# An antibody Fv against a bacterial helix-turn-helix protein

The surface covered by the binder lay mainly near the target's N-terminus, where helices and a connecting loop offered hydrophobic side chains beside polar and charged ones. The target was a bacterial DNA binding HTH domain-containing protein, possibly just one domain of it.

Target sequence: MNAGFETLIDHLVQGGFFLEEAVEILEKGMIERVLRRAEGNQSEAAKGLGIHRNTLLRKMVEYGIDGKRPRSKPVGKAGSSGKASDVPVRSRRRA

Starting Fv: VH: EVQLQESGPGLVKPSETLSLTCTVSGFSLSKYGVSWVRQPPGKGLEWLGVMTQFGITYYNSVFKSRLTISKDNSKNQVSLKLSSVTAADTAVYYCARRSDKGLGLAYWGQGTLVTVSS VL: DIVLTQSPDSLAVSLGERATINCRASESLDFYGFDLLHWFQQKPGQPPKLLIYRASTRASGIPDRFSGSGSRTDFTLTISSLQAEDVAVYYCHQTYSYPWTFGGGTKVEIK

Structure prediction before any mutation:
Amino acid sequence: MNAGFETLIDHLVQGGFFLEEAVEILEKGMIERVLRRAEGNQSEAAKGLGIHRNTLLRKMVEYGIDGKRPRSKPVGKAGSSGKASDVPVRSRRRA
Amino acid sequence: EVQLQESGPGLVKPSETLSLTCTVSGFSLSKYGVSWVRQPPGKGLEWLGVMTQFGITYYNSVFKSRLTISKDNSKNQVSLKLSSVTAADTAVYYCARRSDKGLGLAYWGQGTLVTVSS
Amino acid sequence: DIVLTQSPDSLAVSLGERATINCRASESLDFYGFDLLHWFQQKPGQPPKLLIYRASTRASGIPDRFSGSGSRTDFTLTISSLQAEDVAVYYCHQTYSYPWTFGGGTKVEIK
């Protein structure tokens, strides 16, 4: 069993998070990462998340995730440096 | 609808125990924790501790040796006891509850002044 | 314990002008994409009033001239057009780890 995952669950329970708040953290984190990998392409991100595009759009509004596709300029290579939120993914020890 | 109200003696003698009660209505102590926060006159806010919905307490380390927080679910009350008080414990004491969204303390009692004086 | 340092301790701002208050945390308050920092307004004789939770989300009933920004360790409360009723002391507060702590406060006055 992953010790980092157990520590996260302990932190959520001890910190008094409601279950829906913990679900929000997971959903927001997955959405942001998949959008970054899809370079802002919402249709591809929704496909990767296994949800309908309209569901993705609704959750993005709910979580305050920028729905505006980054304006990309050719840089001569694949890959893009689109405007992604800075969302660190860490397991933190907690009081 | 959601209400918190602090009560207790306004005057406490040095070296004695300060004892306050927060009476709540409009929500269950089995679902929400209640924090105690104090404010010495003219000074900033100090978080003292919390009674969580699970009956676990966490205390400010400065006060931990003198501080006890307890609850009585049947009376909708959370109590604060601070032992061995001095004039430095003179403050307005508040109880507060988190919002329905996020952990911000959205609901506060009006506060009660406790003066520690001979 | 996480120390929250507010600056300035006080400021005077003309009516209609922008007031900016900073809060710096001694360690990151980022919990998996949520900054567990909150802002309060307190007027004399009243309990604190929640303005902003999780760094940037306005609490219910708070005018949109109040906004929060920043992340991790550096946070800002902005009042875009100061009004007379905004004269108060403002506090930042973290719920990232116990013990929860408050900043020292910033007093905002009319110039």
């Amino acid at each position: 069993m992953n010790a980092g995952f157990e520590t996260l669950i302990d932190h959520l329970v001890q910190g008094g998070f409601f279950l829906e708040e913990a679900v929000e953290i997971l959903e927001k984190g997955m959405i942001e990462r998949v959008l970054r990998r899809a370079e802002g392409n919402q249709s591809e991100a929704a496909k990767g998340l296994g949800i309908h595009r309209n569901t993705l759009l609704r959750k993005m509004v709910e979580y305050g995730i920028d729905g505006k596709r980054p304006r990309s300029k050719p840089v001569g290579k694949a890959g893009s440096s689109g405007k992604a939120s800075d969302v660190p993914v860490r397991s933190r020890r907690r009081a | 609808e959601v209400q918190l109200q602090e009560s207790g003696p306004g005057l406490v003698k040095p070296s004695e125990t300060l004892s306050l009660t927060c009476t709540v209505s409009g929500f269950s102590l089995s679902k929400y924790g209640v924090s105690w926060v104090r404010q010495p006159p003219g000074k900033g806010l100090e978080w003292l501790g919390v009674m969580t919905q699970f009956g676990i307490t966490y205390y400010n380390s400065v006060f931990k040796s003198r501080l006890t927080i307890s609850k009585d679910n049947s009376k909708n009350q959370v109590s604060l006891k601070l032992s061995s008080v001095t004039a430095a414990d003179t403050a307005v004491y508040y109880c507060a509850r988190r919002s329905d969204k996020g952990l911000g303390l959205a609901y506060w009692g009006q506060g009660t002044l406790v003066t520690v004086s001979s | 314990d996480i120390v929250l340092t507010q600056s300035p301790d006080s400021l005077a701002v003309s009516l209609g002008e922008r007031a900016t208050i900073n809060c710096r945390a001694s360690e990151s308050l980022d919990f998996y994409g949520f900054d567990l920092l909150h802002w309060f307004q307190q007027k004399p004789g009243q309990p604190p009033k929640l303005l902003i939770y999780r760094a940037s989300t306005r609490a219910s009933g708070i005018p949109d001239r109040f906004s929060g920004s920043g992340s991790r360790t550096d946070f800002t409360l902005t009042i875009s057009s100061l009004q007379a009723e905004d004269v108060a002391v403002y506090y930042c507060h973290q719920t990232y780890s116990y013990p929860w702590t408050f900043g020292g406060g910033t007093k905002v006055e009319i110039k």

All structures and binding outcomes here were predicted from modelled interfaces, not measured. Numbering runs sequentially along each chain, and each variant was built on and compared with the best design so far.

1. The first variant combined heavy-chain Arg98Tyr with light-chain Tyr32Thr and Ser97Tyr. Arg98 had hydrogen-bonded to the backbone of target Gly16, packed against Phe18 and formed a salt bridge with Glu21. Tyr32 had rested on target Leu8 and Ile25; Ser97 had no steady contact. Swapping these in was predicted to leave a far weaker binder. No reliable pose emerged, perhaps because a charge pair and an aromatic contact were removed together.

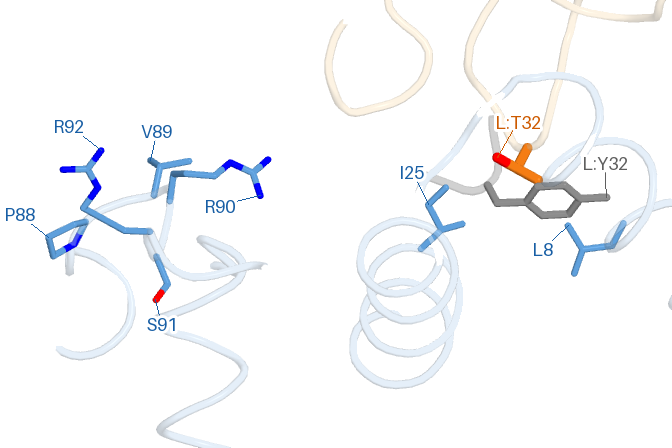
Light-chain Tyr32Thr near target Leu8 and Ile25, with the old side chain gray, the new one orange and target residues blue. Only one of the repeated predictions is pictured each time, with dashes for its possible hydrogen bonds; the text goes by what most predictions agree on, which may be fewer bonds.

2. Heavy-chain Phe54Leu and Leu103Thr came with light-chain Phe31Leu. The old residues had touched, respectively, target Val13, Phe17, and a patch of His11, Leu12, Phe17 and Ile25. This form was predicted to grip about as tightly and was not kept. In a shifted pose, Leu54 grazed Val13, while Thr103 and Leu31 both met Phe17. New packing of light-chain Tyr96 against target His11 may have offset the losses.

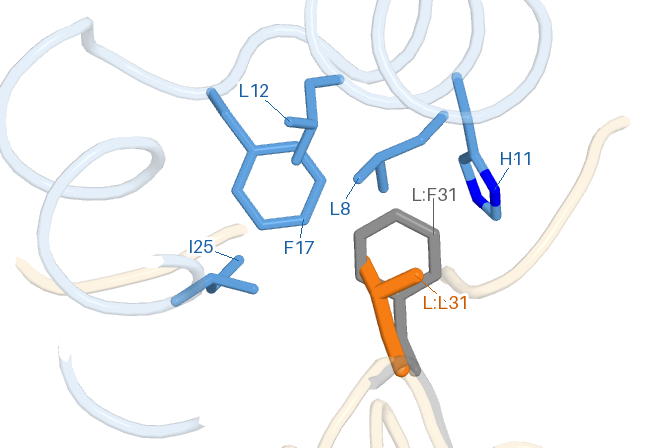
Light-chain Phe31Leu with target His11, Leu12, Phe17 and Ile25.

3. Heavy-chain Ile56Leu and Tyr58Phe joined light-chain Phe34Leu. Ile56 had lacked steady contacts, Tyr58 had brushed target Gln14 and Ala95, and Phe34 had covered Glu24, Ile25 and Lys28. With these in place, modelled binding improved, and all three were carried forward. The pose moved: Leu34 kept only Ile25, and light-chain Gly33 lost its backbone hydrogen bond to target Lys28. However, Phe58 and light-chain Tyr98 now packed against target Gln14, with Leu56 grazing it. Closer enclosure of that glutamine may explain the gain.

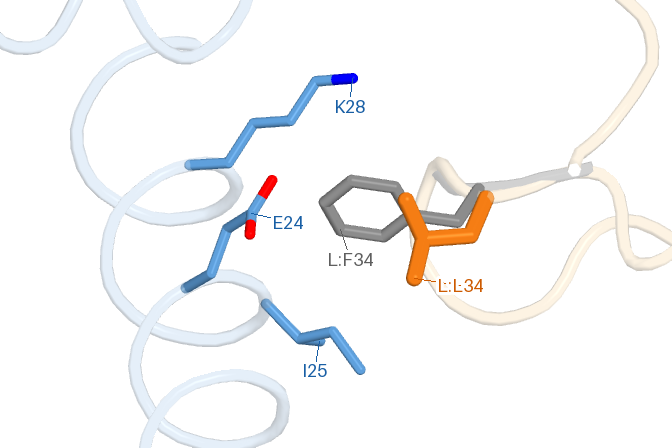
Light-chain Phe34Leu beside target Glu24, Ile25 and Lys28.

4. Next came heavy-chain Gly102Tyr and Leu103Asn with light-chain Tyr32Lys. Gly102 had skimmed target Glu21, Leu103 had lain against Phe17, and Tyr32 against Leu8 and Ile25. These replacements were expected to leave a much weaker binder. The model found no convincing pose. A ring may not fit where glycine sat, and polar side chains probably suited the hydrophobic contacts less well.

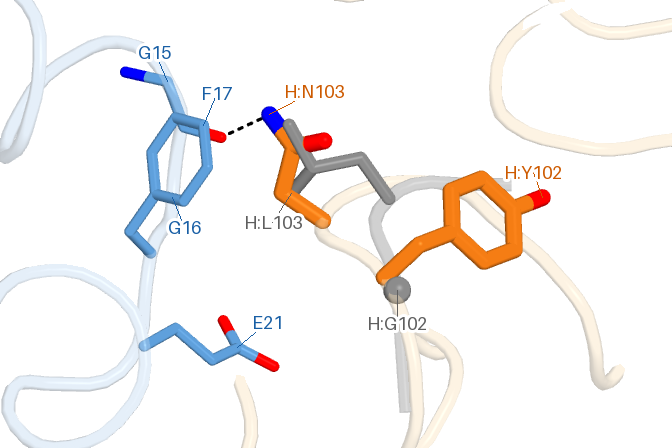
Heavy-chain Leu103Asn and Gly102Tyr near target Phe17 and Glu21.

5. Heavy-chain Tyr32Gly and Leu56Thr were paired with light-chain Leu34Ile. Heavy-chain Tyr32 had packed against target Phe18, Leu56 had grazed Gln14, and Leu34 had touched Ile25. This form gripped less tightly in the prediction. Its placement was uncertain, but stripping an aromatic partner from Phe18 was a plausible cause.

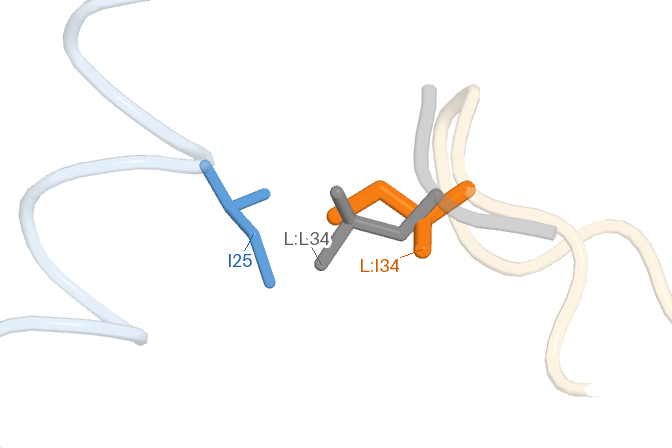
Light-chain Leu34Ile beside target Ile25.

6. This variant carried heavy-chain Phe54Leu, Phe58Leu and Asp100Gln. The rings had met target Val13 and Gln14, respectively, while Asp100 had brushed Phe18 and Glu21. With these in place, predicted binding was worse. Leu54 only grazed Val13, Leu58 lost steady contact, and Gln100 remained marginal. Heavy-chain Lys31 also left target Phe18. Since Leu54 had been tolerated in variant 2, shrinking position 58 seemed the likelier cost.

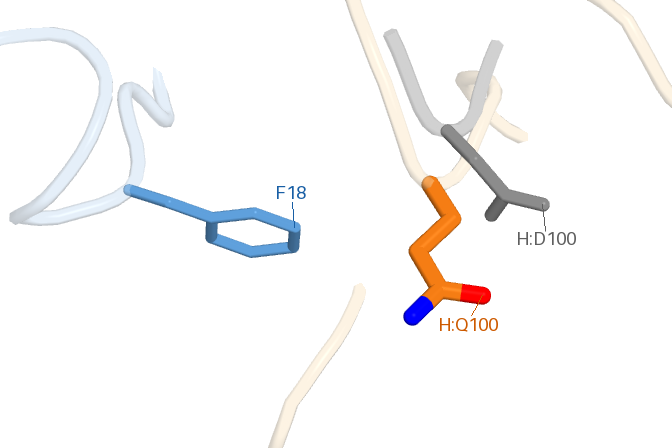
Heavy-chain Asp100Gln near target Phe18.

7. Heavy-chain Arg98Trp and Gly102His accompanied light-chain Tyr32Trp. Arg98 had engaged target Gly16, Phe18 and Glu21, Gly102 had skimmed Glu21, and Tyr32 had covered Leu8 and Ile25. The swap gave a far weaker computed binder. No dependable pose was found. Tryptophan could not replace the salt bridge, and the added bulk may have crowded the interface.

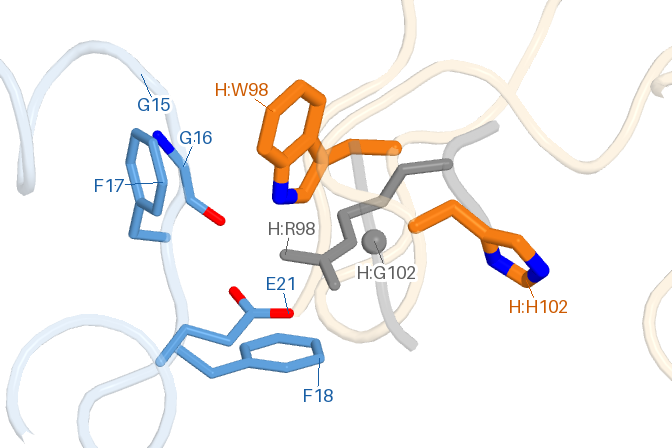
Heavy-chain Arg98Trp and Gly102His near target Gly16, Phe18 and Glu21, with the two designs superimposed.

8. Heavy-chain Tyr32Phe and Leu103Gln came with light-chain Tyr96Asp. The heavy-chain residues had packed against target Phe18 and Phe17, respectively, and the backbone of Tyr96 had hydrogen-bonded to His11. This form was predicted to grip more tightly and became the best design so far. Phe32 retained Phe18, Gln103 retained Phe17 while hydrogen-bonding to Glu21, and Asp96 made no steady contact. As the pose shifted, heavy-chain Gln53 took over the bond to target Gly16 from Arg98. Light-chain Tyr32 gained a hydrogen bond to target His11, though light-chain Phe31 lost contact with Leu8. Glutamine's ability to pack with its stem and bond with its tip may have helped.

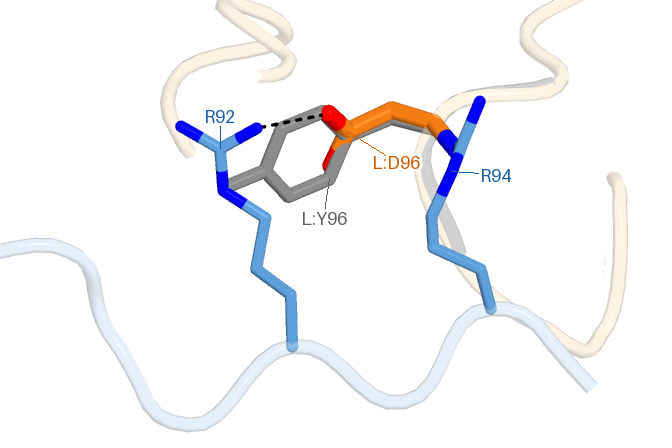
Light-chain Tyr96Asp near target Arg92 and Arg94, with the two designs superimposed.

9. The replacements were heavy-chain Phe54Tyr, Leu56Ile and Arg98Lys. Phe54 had touched target Val13 and Gly16, Leu56 had brushed Val13 and Gln14, and Arg98 had held Phe18 and Glu21. Despite their conservative character, modelled binding was much worse. No trustworthy pose resulted. Lysine kept the charge but lacked arginine's flat guanidinium group, which may matter for engaging a ring and a carboxylate together.

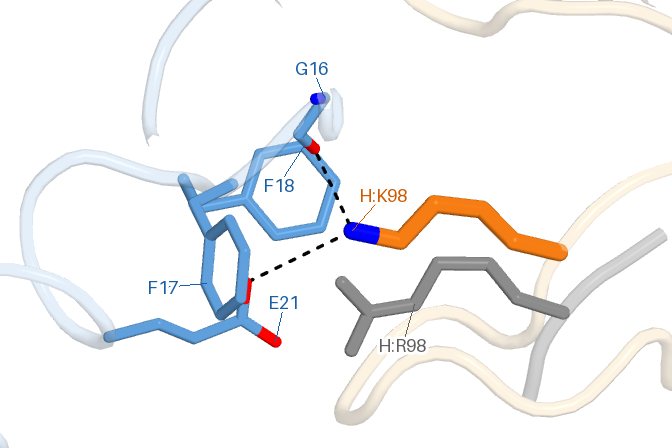
Heavy-chain Arg98Lys near target Phe18 and Glu21.

10. Heavy-chain Lys31Arg and Asp100Ser joined light-chain Thr95Ser. Lys31 had packed against target Phe18, Asp100 had grazed it, and Thr95 had no steady partner. Swapping these in left a roughly equal predicted binder, which was not adopted. Arg31 kept Phe18, presumably through a similar long stem, and the serines contributed little contact. Light-chain Arg54 lost a salt bridge to target Glu21 without apparent cost.

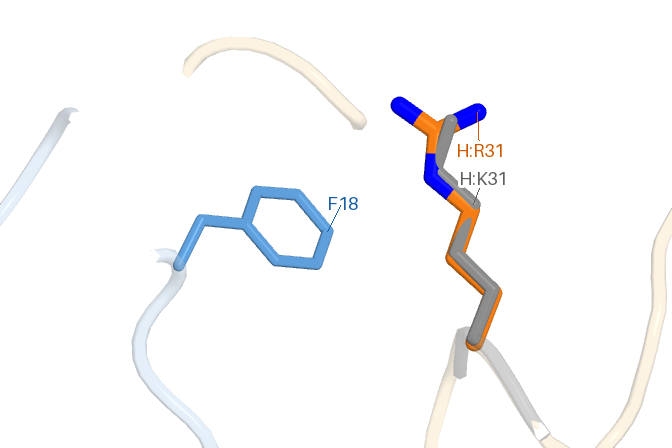
Heavy-chain Lys31Arg beside target Phe18.

11. Heavy-chain Lys31Arg and Phe58Leu were combined with light-chain Asp96Asn. Lys31 had lain on target Phe18 and Phe58 on Gln14, while Asp96 had lacked steady contact. The modelled grip of this form was far looser. Arg31 only brushed Phe18, Leu58 still met Gln14, and Asn96 found no partner. Light-chain Tyr32 lost both its packing and its hydrogen bond with target His11, which may account for part of the drop.

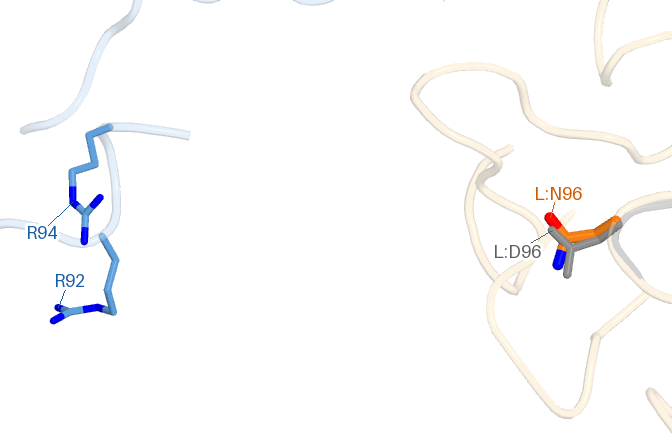
Light-chain Asp96Asn near target Arg92 and Arg94.

12. Heavy-chain Asp100Ser was tried alone, replacing a residue that had just grazed target Phe18. With it in place, predicted binding was about the same, and it was not retained. Ser100 skimmed Phe18 and Glu21, and a shifted pose brought light-chain Tyr98 against target Ser91. The charge at position 100 appeared to matter little.

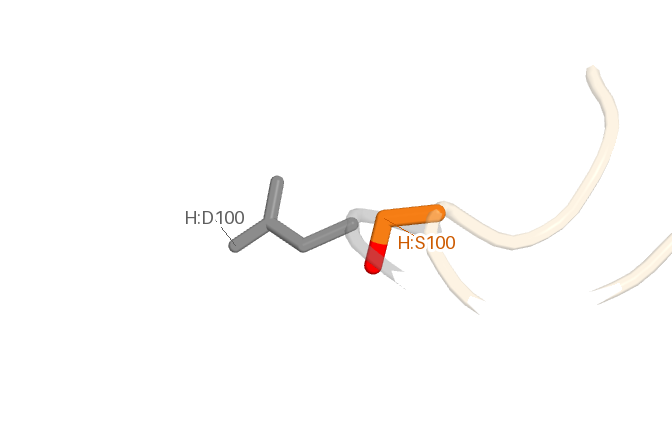
Heavy-chain Asp100Ser, with no target residue close enough to be drawn.

13. Light-chain Ser28Thr changed a CDR-L1 residue that had no steady target contact. Swapping it in gave a stronger predicted binder, and it was carried forward. The pose shifted, but Thr28 made no steady contact either, so direct contacts did not explain the gain. Its branched side chain might have influenced the loop's shape.

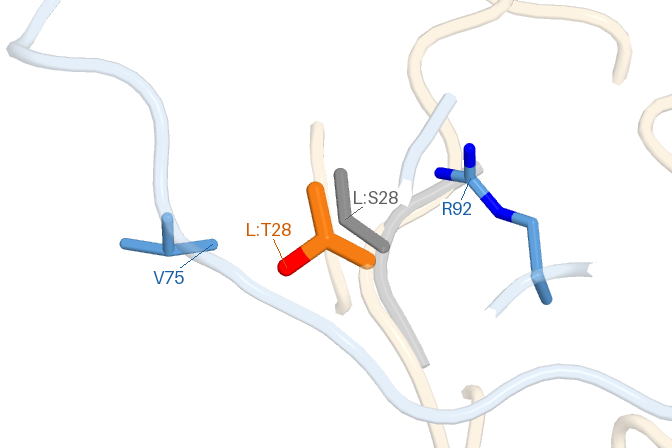
Light-chain Ser28Thr near target Val75 and Arg92, with the two designs superimposed.

14. Heavy-chain Phe54Ala came with light-chain Tyr32Asn and Asp96Ala. Phe54 had touched target Val13, and Tyr32 had packed against Leu8, His11 and Ile25 while hydrogen-bonding to His11. Asp96 had by now formed a salt bridge with target Arg90. This form was computed to grip far less tightly. It had no well-defined pose, probably reflecting the combined loss of aromatic packing and a charge pair.

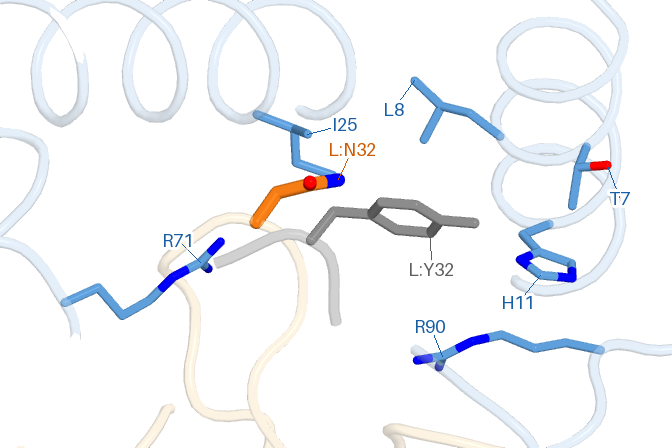
Light-chain Tyr32Asn near target Leu8, His11 and Ile25, with the two designs superimposed.

15. Heavy-chain Gln53Trp, Thr57Pro and Phe58Tyr all fell in CDR-H2. Gln53 had packed against target Gly16 and bonded to its backbone, Thr57 had no steady contact, and Phe58 had met Gln14. With these in place, expected binding was much worse. Trp53 merely brushed Val13 and Gly16, Pro57 had no steady partner, and Tyr58 kept Gln14. In the shifted pose, heavy-chain Arg98 regained the Gly16 bond, but Lys31 lost target Phe18. Tryptophan's bulk or proline's rigid backbone may have disturbed the fit.

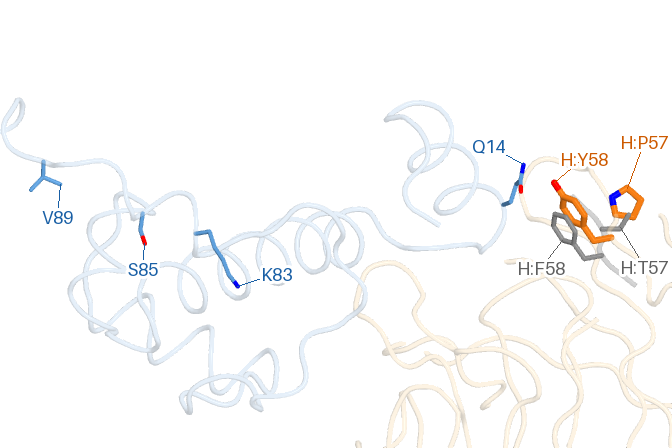
Heavy-chain Phe58Tyr and Thr57Pro near target Gln14 and Val89.

The best design overall was variant 13. It carried heavy-chain Tyr32Phe, Ile56Leu, Tyr58Phe and Leu103Gln, and light-chain Ser28Thr, Phe34Leu and Tyr96Asp. It was predicted to bind far better than the starting Fv, with moderate confidence in the interface.

Final Fv: VH: EVQLQESGPGLVKPSETLSLTCTVSGFSLSKFGVSWVRQPPGKGLEWLGVMTQFGLTFYNSVFKSRLTISKDNSKNQVSLKLSSVTAADTAVYYCARRSDKGQGLAYWGQGTLVTVSS VL: DIVLTQSPDSLAVSLGERATINCRASETLDFYGLDLLHWFQQKPGQPPKLLIYRASTRASGIPDRFSGSGSRTDFTLTISSLQAEDVAVYYCHQTDSYPWTFGGGTKVEIK

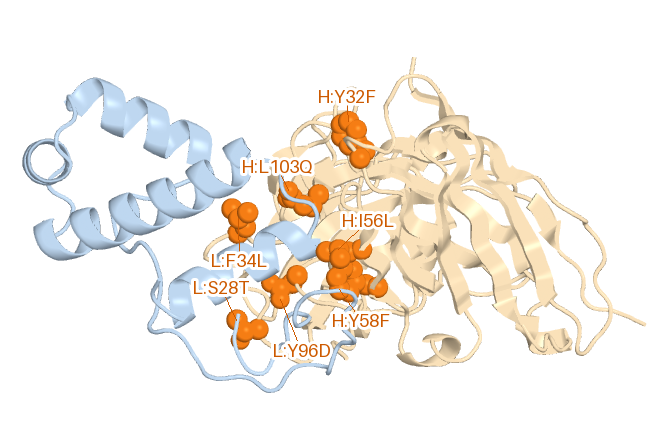
The whole final complex, with the target pale blue, the binder pale orange and side chains differing from the start as orange spheres.

The predictions favored hydrophobic cover combined with well-placed polar groups. On the heavy chain, this meant Arg98 spanning target Phe18 and Glu21, an aromatic residue at 32 against Phe18, Gln103 reaching Phe17 and Glu21, Gln53 bonding to Gly16, and phenylalanines at 54 and 58 against Val13 and Gln14. On the light chain, Phe31, Tyr32 and Leu34 covered the target patch around Leu8, His11, Phe17 and Ile25, and Tyr98 met Gln14. Light-chain Arg54 paired with target Glu21 and Glu24, and Asp96 with Arg90. Threonine was preferred to serine at light-chain 28, while heavy-chain 100 accepted serine or aspartate.

The predictions argued against replacing heavy-chain Arg98 or light-chain Tyr32, putting a ring at heavy-chain 102, or shrinking heavy-chain 58 to leucine. Every variant that did so had weaker modelled binding, although each carried other replacements that could have shared the blame.